# Designing a minibinder along the strand edge of a bacterial dehydratase

A phenylalanine sits near the end of an exposed strand on our target, a bacterial 3-hydroxyacyl-ACP dehydratase from fatty acid synthesis. The starting binder, 63 residues long, pairs a strand with this edge and rests a helix alongside. Every structure here is predicted, and every binding outcome is computed from those structures rather than measured.

Target: MKFPVPAERLIPHRLPMRLIETLESCDGETGVVRVRSDFGNPFIEGDGTLAAPALLELLAQSYAAVQGYADCCAGEPMRRGYLVGARRVEFFHAAKAKDSLKVEVHAVGSFQGFVVVEGKVLRDGVLLAKGSFKLWIVPNESLRG

Starting binder: MSERFLPRADMALLEVLKTIPLGMEFDFEAELIDTPEIDQAIYIIKKSDGSVINLVYPERKPN

Co-folded model of the target and the binder:
């Protein structure tokens, strides 16, 4: 699969809830994701700002794309995942709907279906949000059972 | 398998997260309670000033 990869190929989220556009690069643990810039998502406020909690959803969807890419390359189906925790989350700036945003995510470890991911949301190199996120990726055995 | 890929942001959780000031660091935990009788999410937000927000999100399963 050749980069950039459209996110609709990698994650099950649909418009308007799919907030990301493409997986720009991925080495299996680290991914760079480009954010959609349209006004059609439910996190856009009346003044054109992207609500700060949407930055958390951007991080979650961006790692989902990294995992989806890995699953696709392995010939595996998409798996369900849950954001079950985060540490040292901080929102530094609000974003505007038309901002050109990137998300950088890096998986730092995994244990028994849990993955810890560090992430940043950036606008032209400026940090808008960061955190360390714990995801639970549902094992394939739940699909068999 | 395409029903759900990541925990979706619920509107109730979103409204609570909007109350967190820019520049305030916080931790977040979600607990999913999935029994034959109940399907809930419990969210615990611990802000760096030591305050805690607890949110129980009771929801019927879709369909």

Each design mutates the baseline, meaning the best binder so far.

## The binder's strand and the loop before it

What does E25N do in the binder's loop?

Result: Predicted binding is reduced. Glu25 lies against the target's Arg88, close to the like-charged Glu90. Removing its charge might seem helpful, but the variant has no reliable docked structure, so contacts cannot explain the loss.

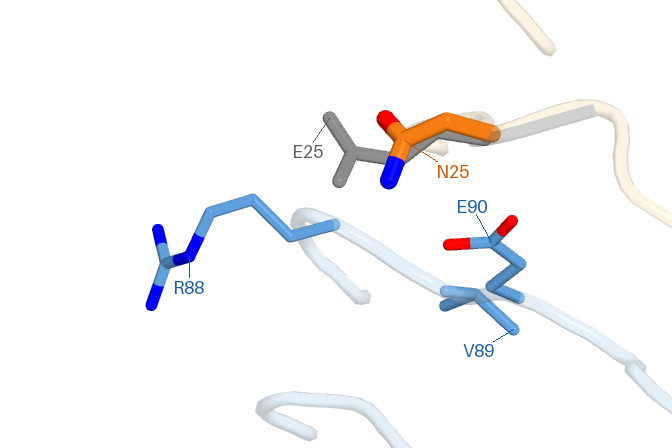
E25N near target Arg88 and Glu90, with the old side chain gray, the new one orange and target residues blue. Dashes in these pictures mark polar contacts in a single prediction; the text goes by what most predictions agree on, which may be fewer bonds.

What about F26E and L32A, both in the strand?

Result: The pair is predicted to weaken binding sharply. In the baseline, Phe26 covers the target's Val89 and Phe91, while Leu32 meets its Tyr82. Both mutations remove hydrophobic surface, a plausible reason why no dependable pose emerges.

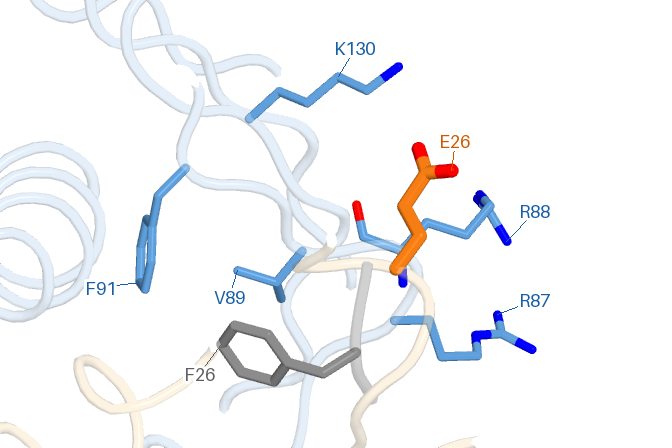
F26E overlaid on the earlier pose, near target Val89 and Phe91.

How do L17V in the helix and L22G in the loop fare?

Result: They are expected to reduce affinity greatly. Leu17 normally rests on the target's Pro53, and Leu22 on its Phe91 and His93. Smaller residues may leave these surfaces uncovered, though the variant's placement is uncertain.

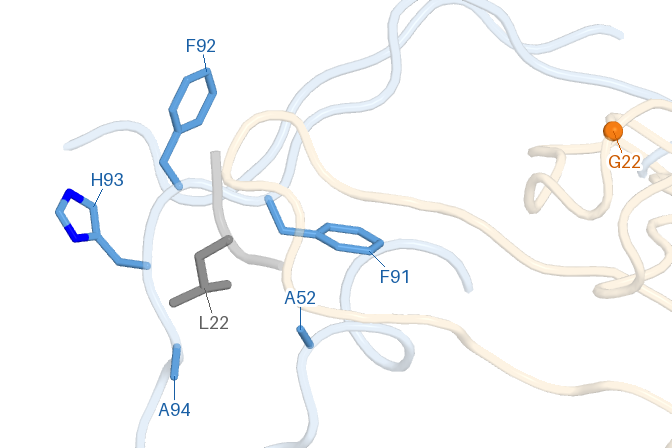
L22G overlaid on the earlier pose, near target Phe91 and His93.

And A9K in the helix with F26Q in the strand?

Result: Predicted binding is much reduced. Ala9 touches the target's Phe43, so both mutations put polar groups at nonpolar contacts. The model again cannot place the binder with confidence, and neither mutation can be blamed alone.

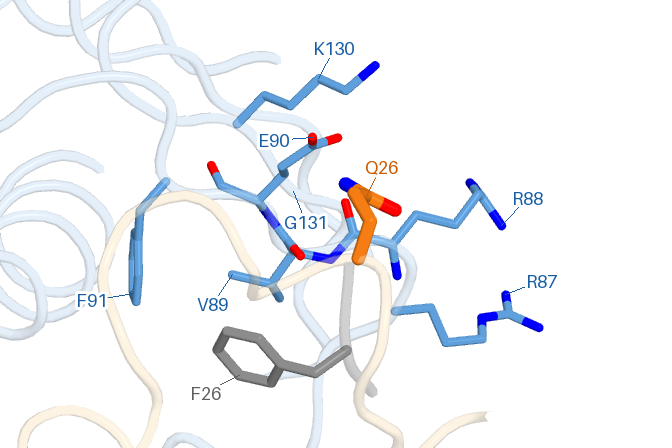
F26Q overlaid on the earlier pose, near target Val89 and Phe91.

## The helix beside the target's Arg80

What happens with P7D in the helix?

Result: It is predicted to strengthen binding substantially. Pro7 only grazes the target's Glu57 and Gly81, whereas Asp7 forms a salt bridge with its Arg80. The binder shifts: its Glu3 also pairs with Arg80, Leu6 takes over from Leu32 on the target's Tyr82, and Leu14 reaches the target's Leu56. Charge pairing probably helps, as may removing a proline from a helix. This becomes the baseline.

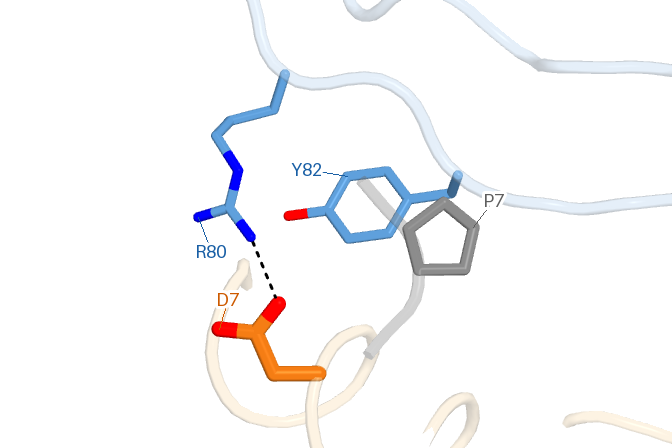
P7D near target Arg80 and Tyr82, with the old binder overlaid on the new pose.

## The middle of the paired strands

What do the neighboring strand mutations F28L and E29W do?

Result: Predicted binding falls steeply. Leu28 keeps its backbone hydrogen bonding with the target's Ala86 but loses the ring's packing on Gly85 and Ala86. Trp29 gives up salt bridges to the target's Arg87 and Lys134 and makes little contact in return. The pose moves, and the binder's Ala30 comes off the target's Val84.

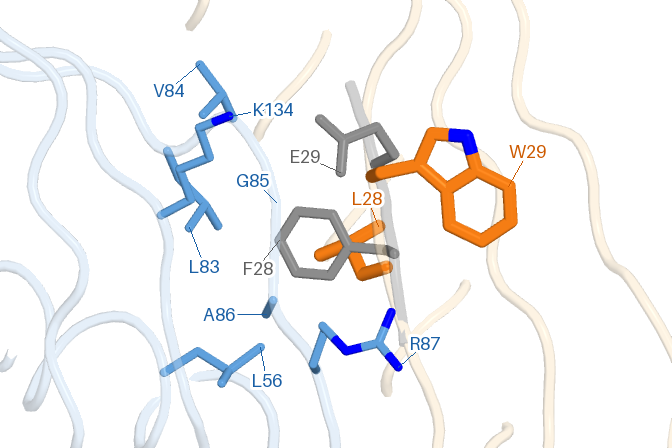
F28L and E29W near target Gly85, Ala86, Arg87 and Lys134.

How does E3A in the helix fare with D27Q in the strand?

Result: The combination is expected to reduce affinity considerably. Ala3 cannot pair with the target's Arg80. Gln27 still lies on the target's Arg87 but loses aspartate's hydrogen bond to the Arg88 backbone. The binder shifts, and new packing by its Met1 and Phe28 apparently fails to compensate for removing two acids from a basic surface.

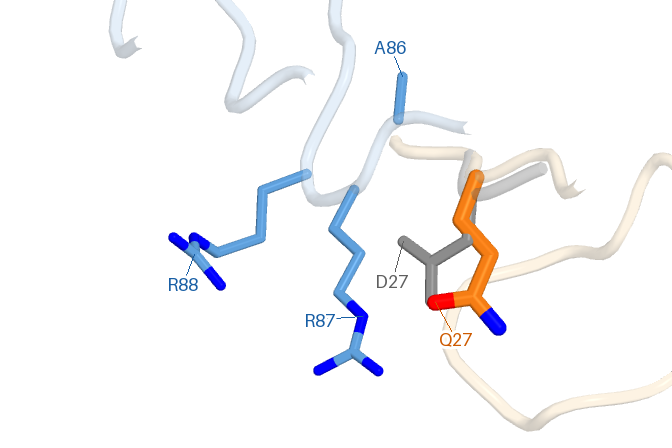
D27Q near target Arg87 and Arg88.

## The loop over the target's Phe91

Does the isomer swap L22I matter in the loop?

Result: Yes, predicted binding is reduced. Ile22 keeps the target's Phe91 but trades its His93 for Phe92. Branching closer to the backbone may fit this patch less well.

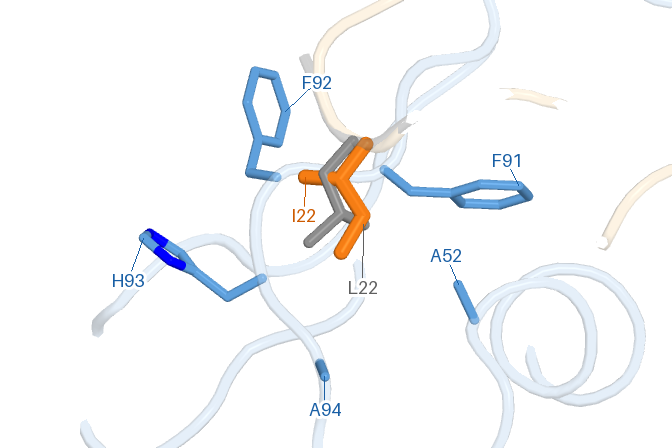
L22I near target Phe91, Phe92 and His93.

What about L22Y, together with E31I in the strand?

Result: This design is expected to enhance affinity. Tyr22 keeps leucine's partners and adds the target's Ala52, Phe92 and Ala94, although the binder's Lys18 loses its salt bridge to the target's Glu45. Position 31 makes no lasting contact either way. The broad ring is the likelier contributor, but the pairing leaves that unproven. Both mutations join the baseline.

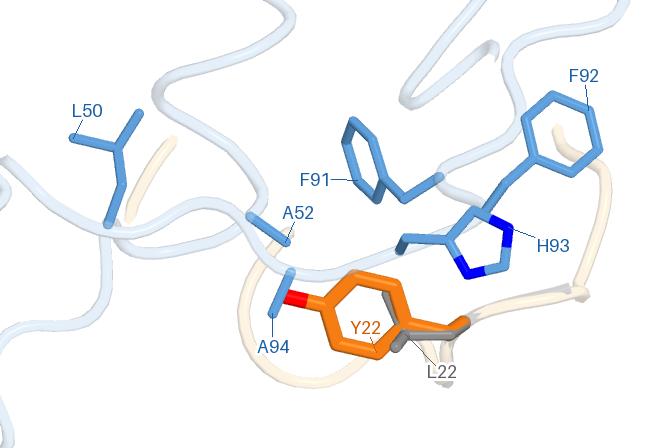
L22Y near target Ala52 and Phe91 through Ala94.

## The helix around the target's Pro53

What follows from L14I in the helix and G23D in the loop?

Result: They are predicted to weaken binding. Ile14 retains leucine's contacts with the target's Phe43 and Pro53. Asp23 preserves glycine's backbone hydrogen bonding with the target's Phe91, but brings a negative charge near its Glu90. Repulsion is a reasonable suspect, though not isolated here.

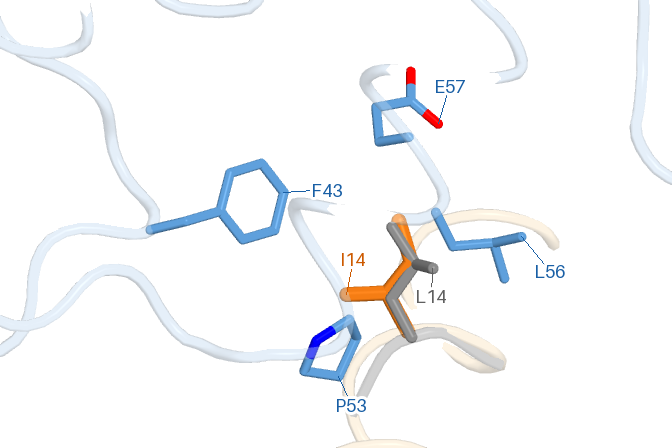
L14I near target Phe43 and Pro53.

How do the charge-preserving helix mutations E3D and K18R fare?

Result: Predicted binding is essentially unchanged. Asp3 keeps the salt bridge to the target's Arg80 and adds a hydrogen bond to its Tyr82. Arg18 stays on the target's Pro53 and pairs with its Glu45. These extra contacts bring no clear gain, so the baseline stays.

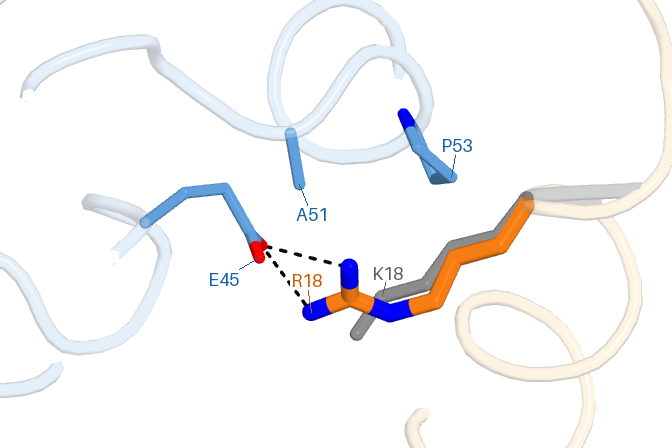
K18R near target Glu45 and Pro53.

What does L17R do, one residue earlier in the helix?

Result: It is expected to reduce affinity severely. Leu17 offers a compact nonpolar surface to the target's Pro53, and a long, charged arginine probably suits that spot poorly. The variant yields no trustworthy pose to check this against.

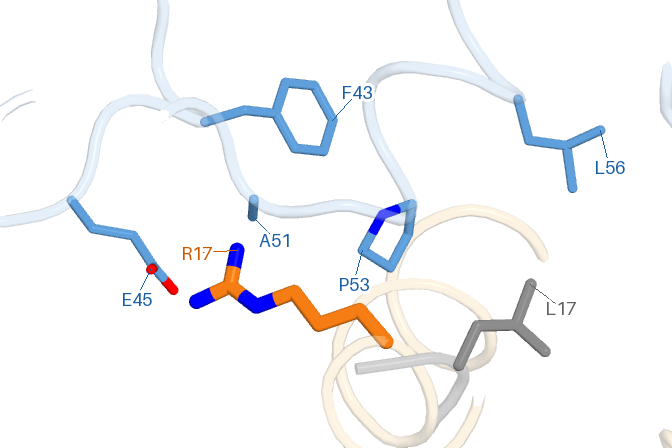
L17R overlaid on the earlier pose, near target Phe43 and Pro53.

## Along the strand and loop

What if E29D shortens an acid in the strand?

Result: Predicted binding stays about the same. Glu29 pairs with the target's Lys134, while Asp29 pairs with its Arg87 instead. Either basic neighbor seems adequate, and the baseline keeps glutamate.

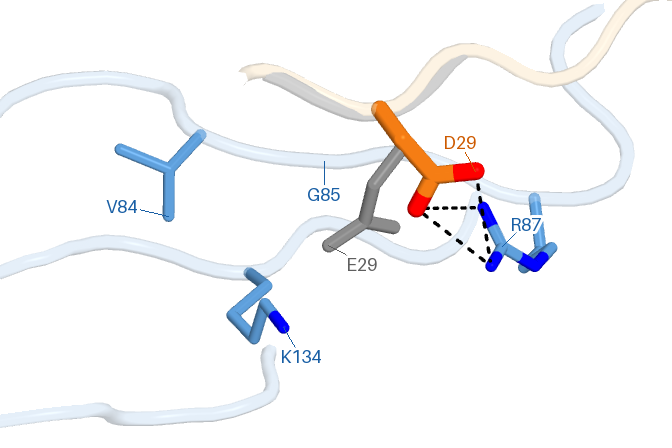
E29D near target Arg87 and Lys134.

How does Y22W in the loop fare with F26I in the strand?

Result: Predicted binding is greatly reduced. Trp22 keeps tyrosine's partners and adds the target's Leu55. Ile26 retains the strand pairing and the target's Val89 but no longer reaches its Phe91, and the binder's Glu25 loses a salt bridge to the target's Lys130. Lost ring packing at position 26 may be responsible, though tryptophan's bulk cannot be excluded.

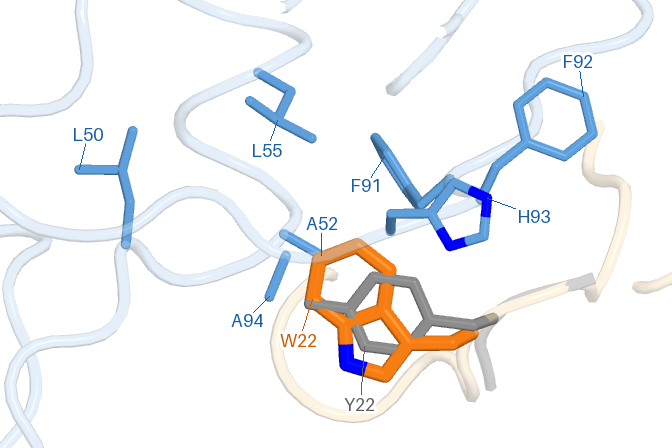
Y22W near target Leu55 and Phe91 through Ala94.

And Y22P alone in the loop?

Result: It is predicted to weaken binding. Pro22 only brushes the target's Phe91 and Phe92, abandoning Ala52, His93 and Ala94. Salt bridges rearrange elsewhere, but the lost coverage suggests that tyrosine's reach matters.

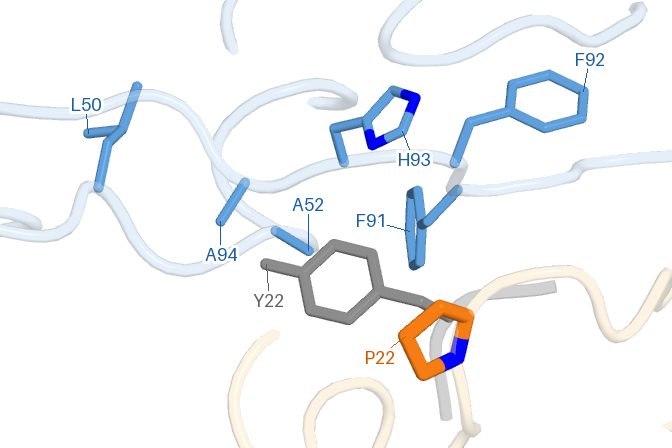
Y22P near target Ala52 and Phe91 through Ala94.

What about E29G with L32V, both in the strand?

Result: The pair is expected to reduce affinity. Gly29 forfeits the salt bridge to the target's Lys134, and Val32 loses leucine's contact with its Trp136. Glycine's flexibility may also loosen the strand.

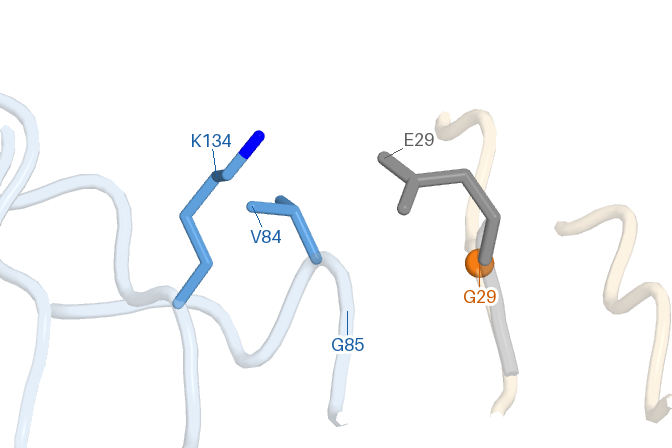
E29G near target Val84, Gly85 and Lys134.

## The helix facing the target's Glu57

What do D10H and T19S do in the helix?

Result: Predicted binding is improved. Asp10 holds a negative charge near the target's Glu57, whereas His10 hydrogen bonds to that glutamate and leans on the target's Leu83. Neither Thr19 nor Ser19 makes steady contact. Replacing repulsion with a hydrogen bond is the likely explanation, although the mutations are not separated. Both are kept.

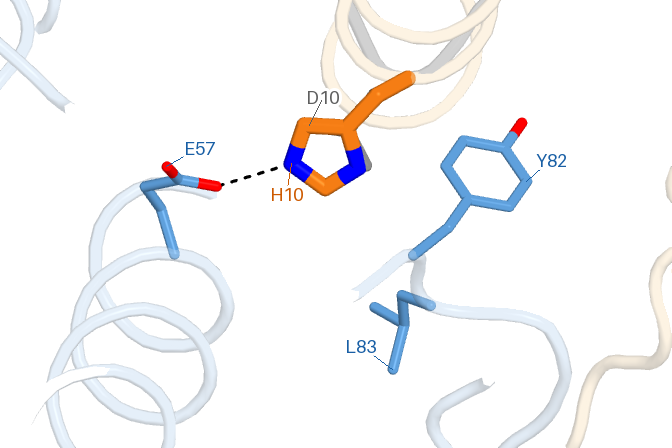
D10H near target Glu57 and Leu83.

## What this target wants from a binder

The best design carries P7D, D10H, T19S, L22Y and E31I. Its interface is confidently modelled, and its predicted binding is far stronger than the starting binder's.

Final binder: MSERFLDRAHMALLEVLKSIPYGMEFDFEAILIDTPEIDQAIYIIKKSDGSVINLVYPERKPN

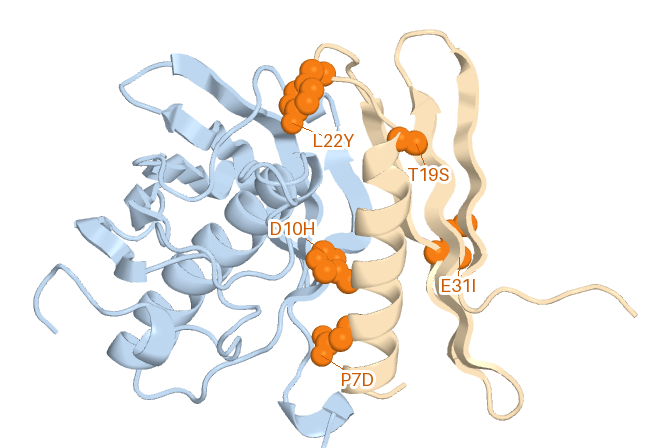
The final complex, with the target pale blue, the binder pale orange and side chains that differ from the start as orange spheres.

The predictions favor a binder whose backbone pairs with the target's edge from Val84 to Phe91, with rings covering the nonpolar patches. That means Tyr22 over the target's Phe91 to Ala94, Phe26 on its Val89 and Phe91, and Phe28 on its Leu83 to Ala86. Binder leucines at 14 and 17 cover the target's Pro53, and Leu32 meets its Trp136. Much of this evidence comes from paired mutations, so individual contributions remain uncertain.

Around that core, the predictions favor acids at binder positions 3 and 7 for the target's Arg80, and at 25, 27 and 29 for its Arg87, Arg88, Lys130 and Lys134. Either acid appears acceptable at 3 and 29. Binder position 10 seems to want a hydrogen bond donor, such as histidine, for the target's Glu57.

They disfavor shrinking the binder's hydrophobic side chains, putting charged or polar residues at 17 or 26, and placing acids at 10 or 23, where the target's own glutamates lie close by.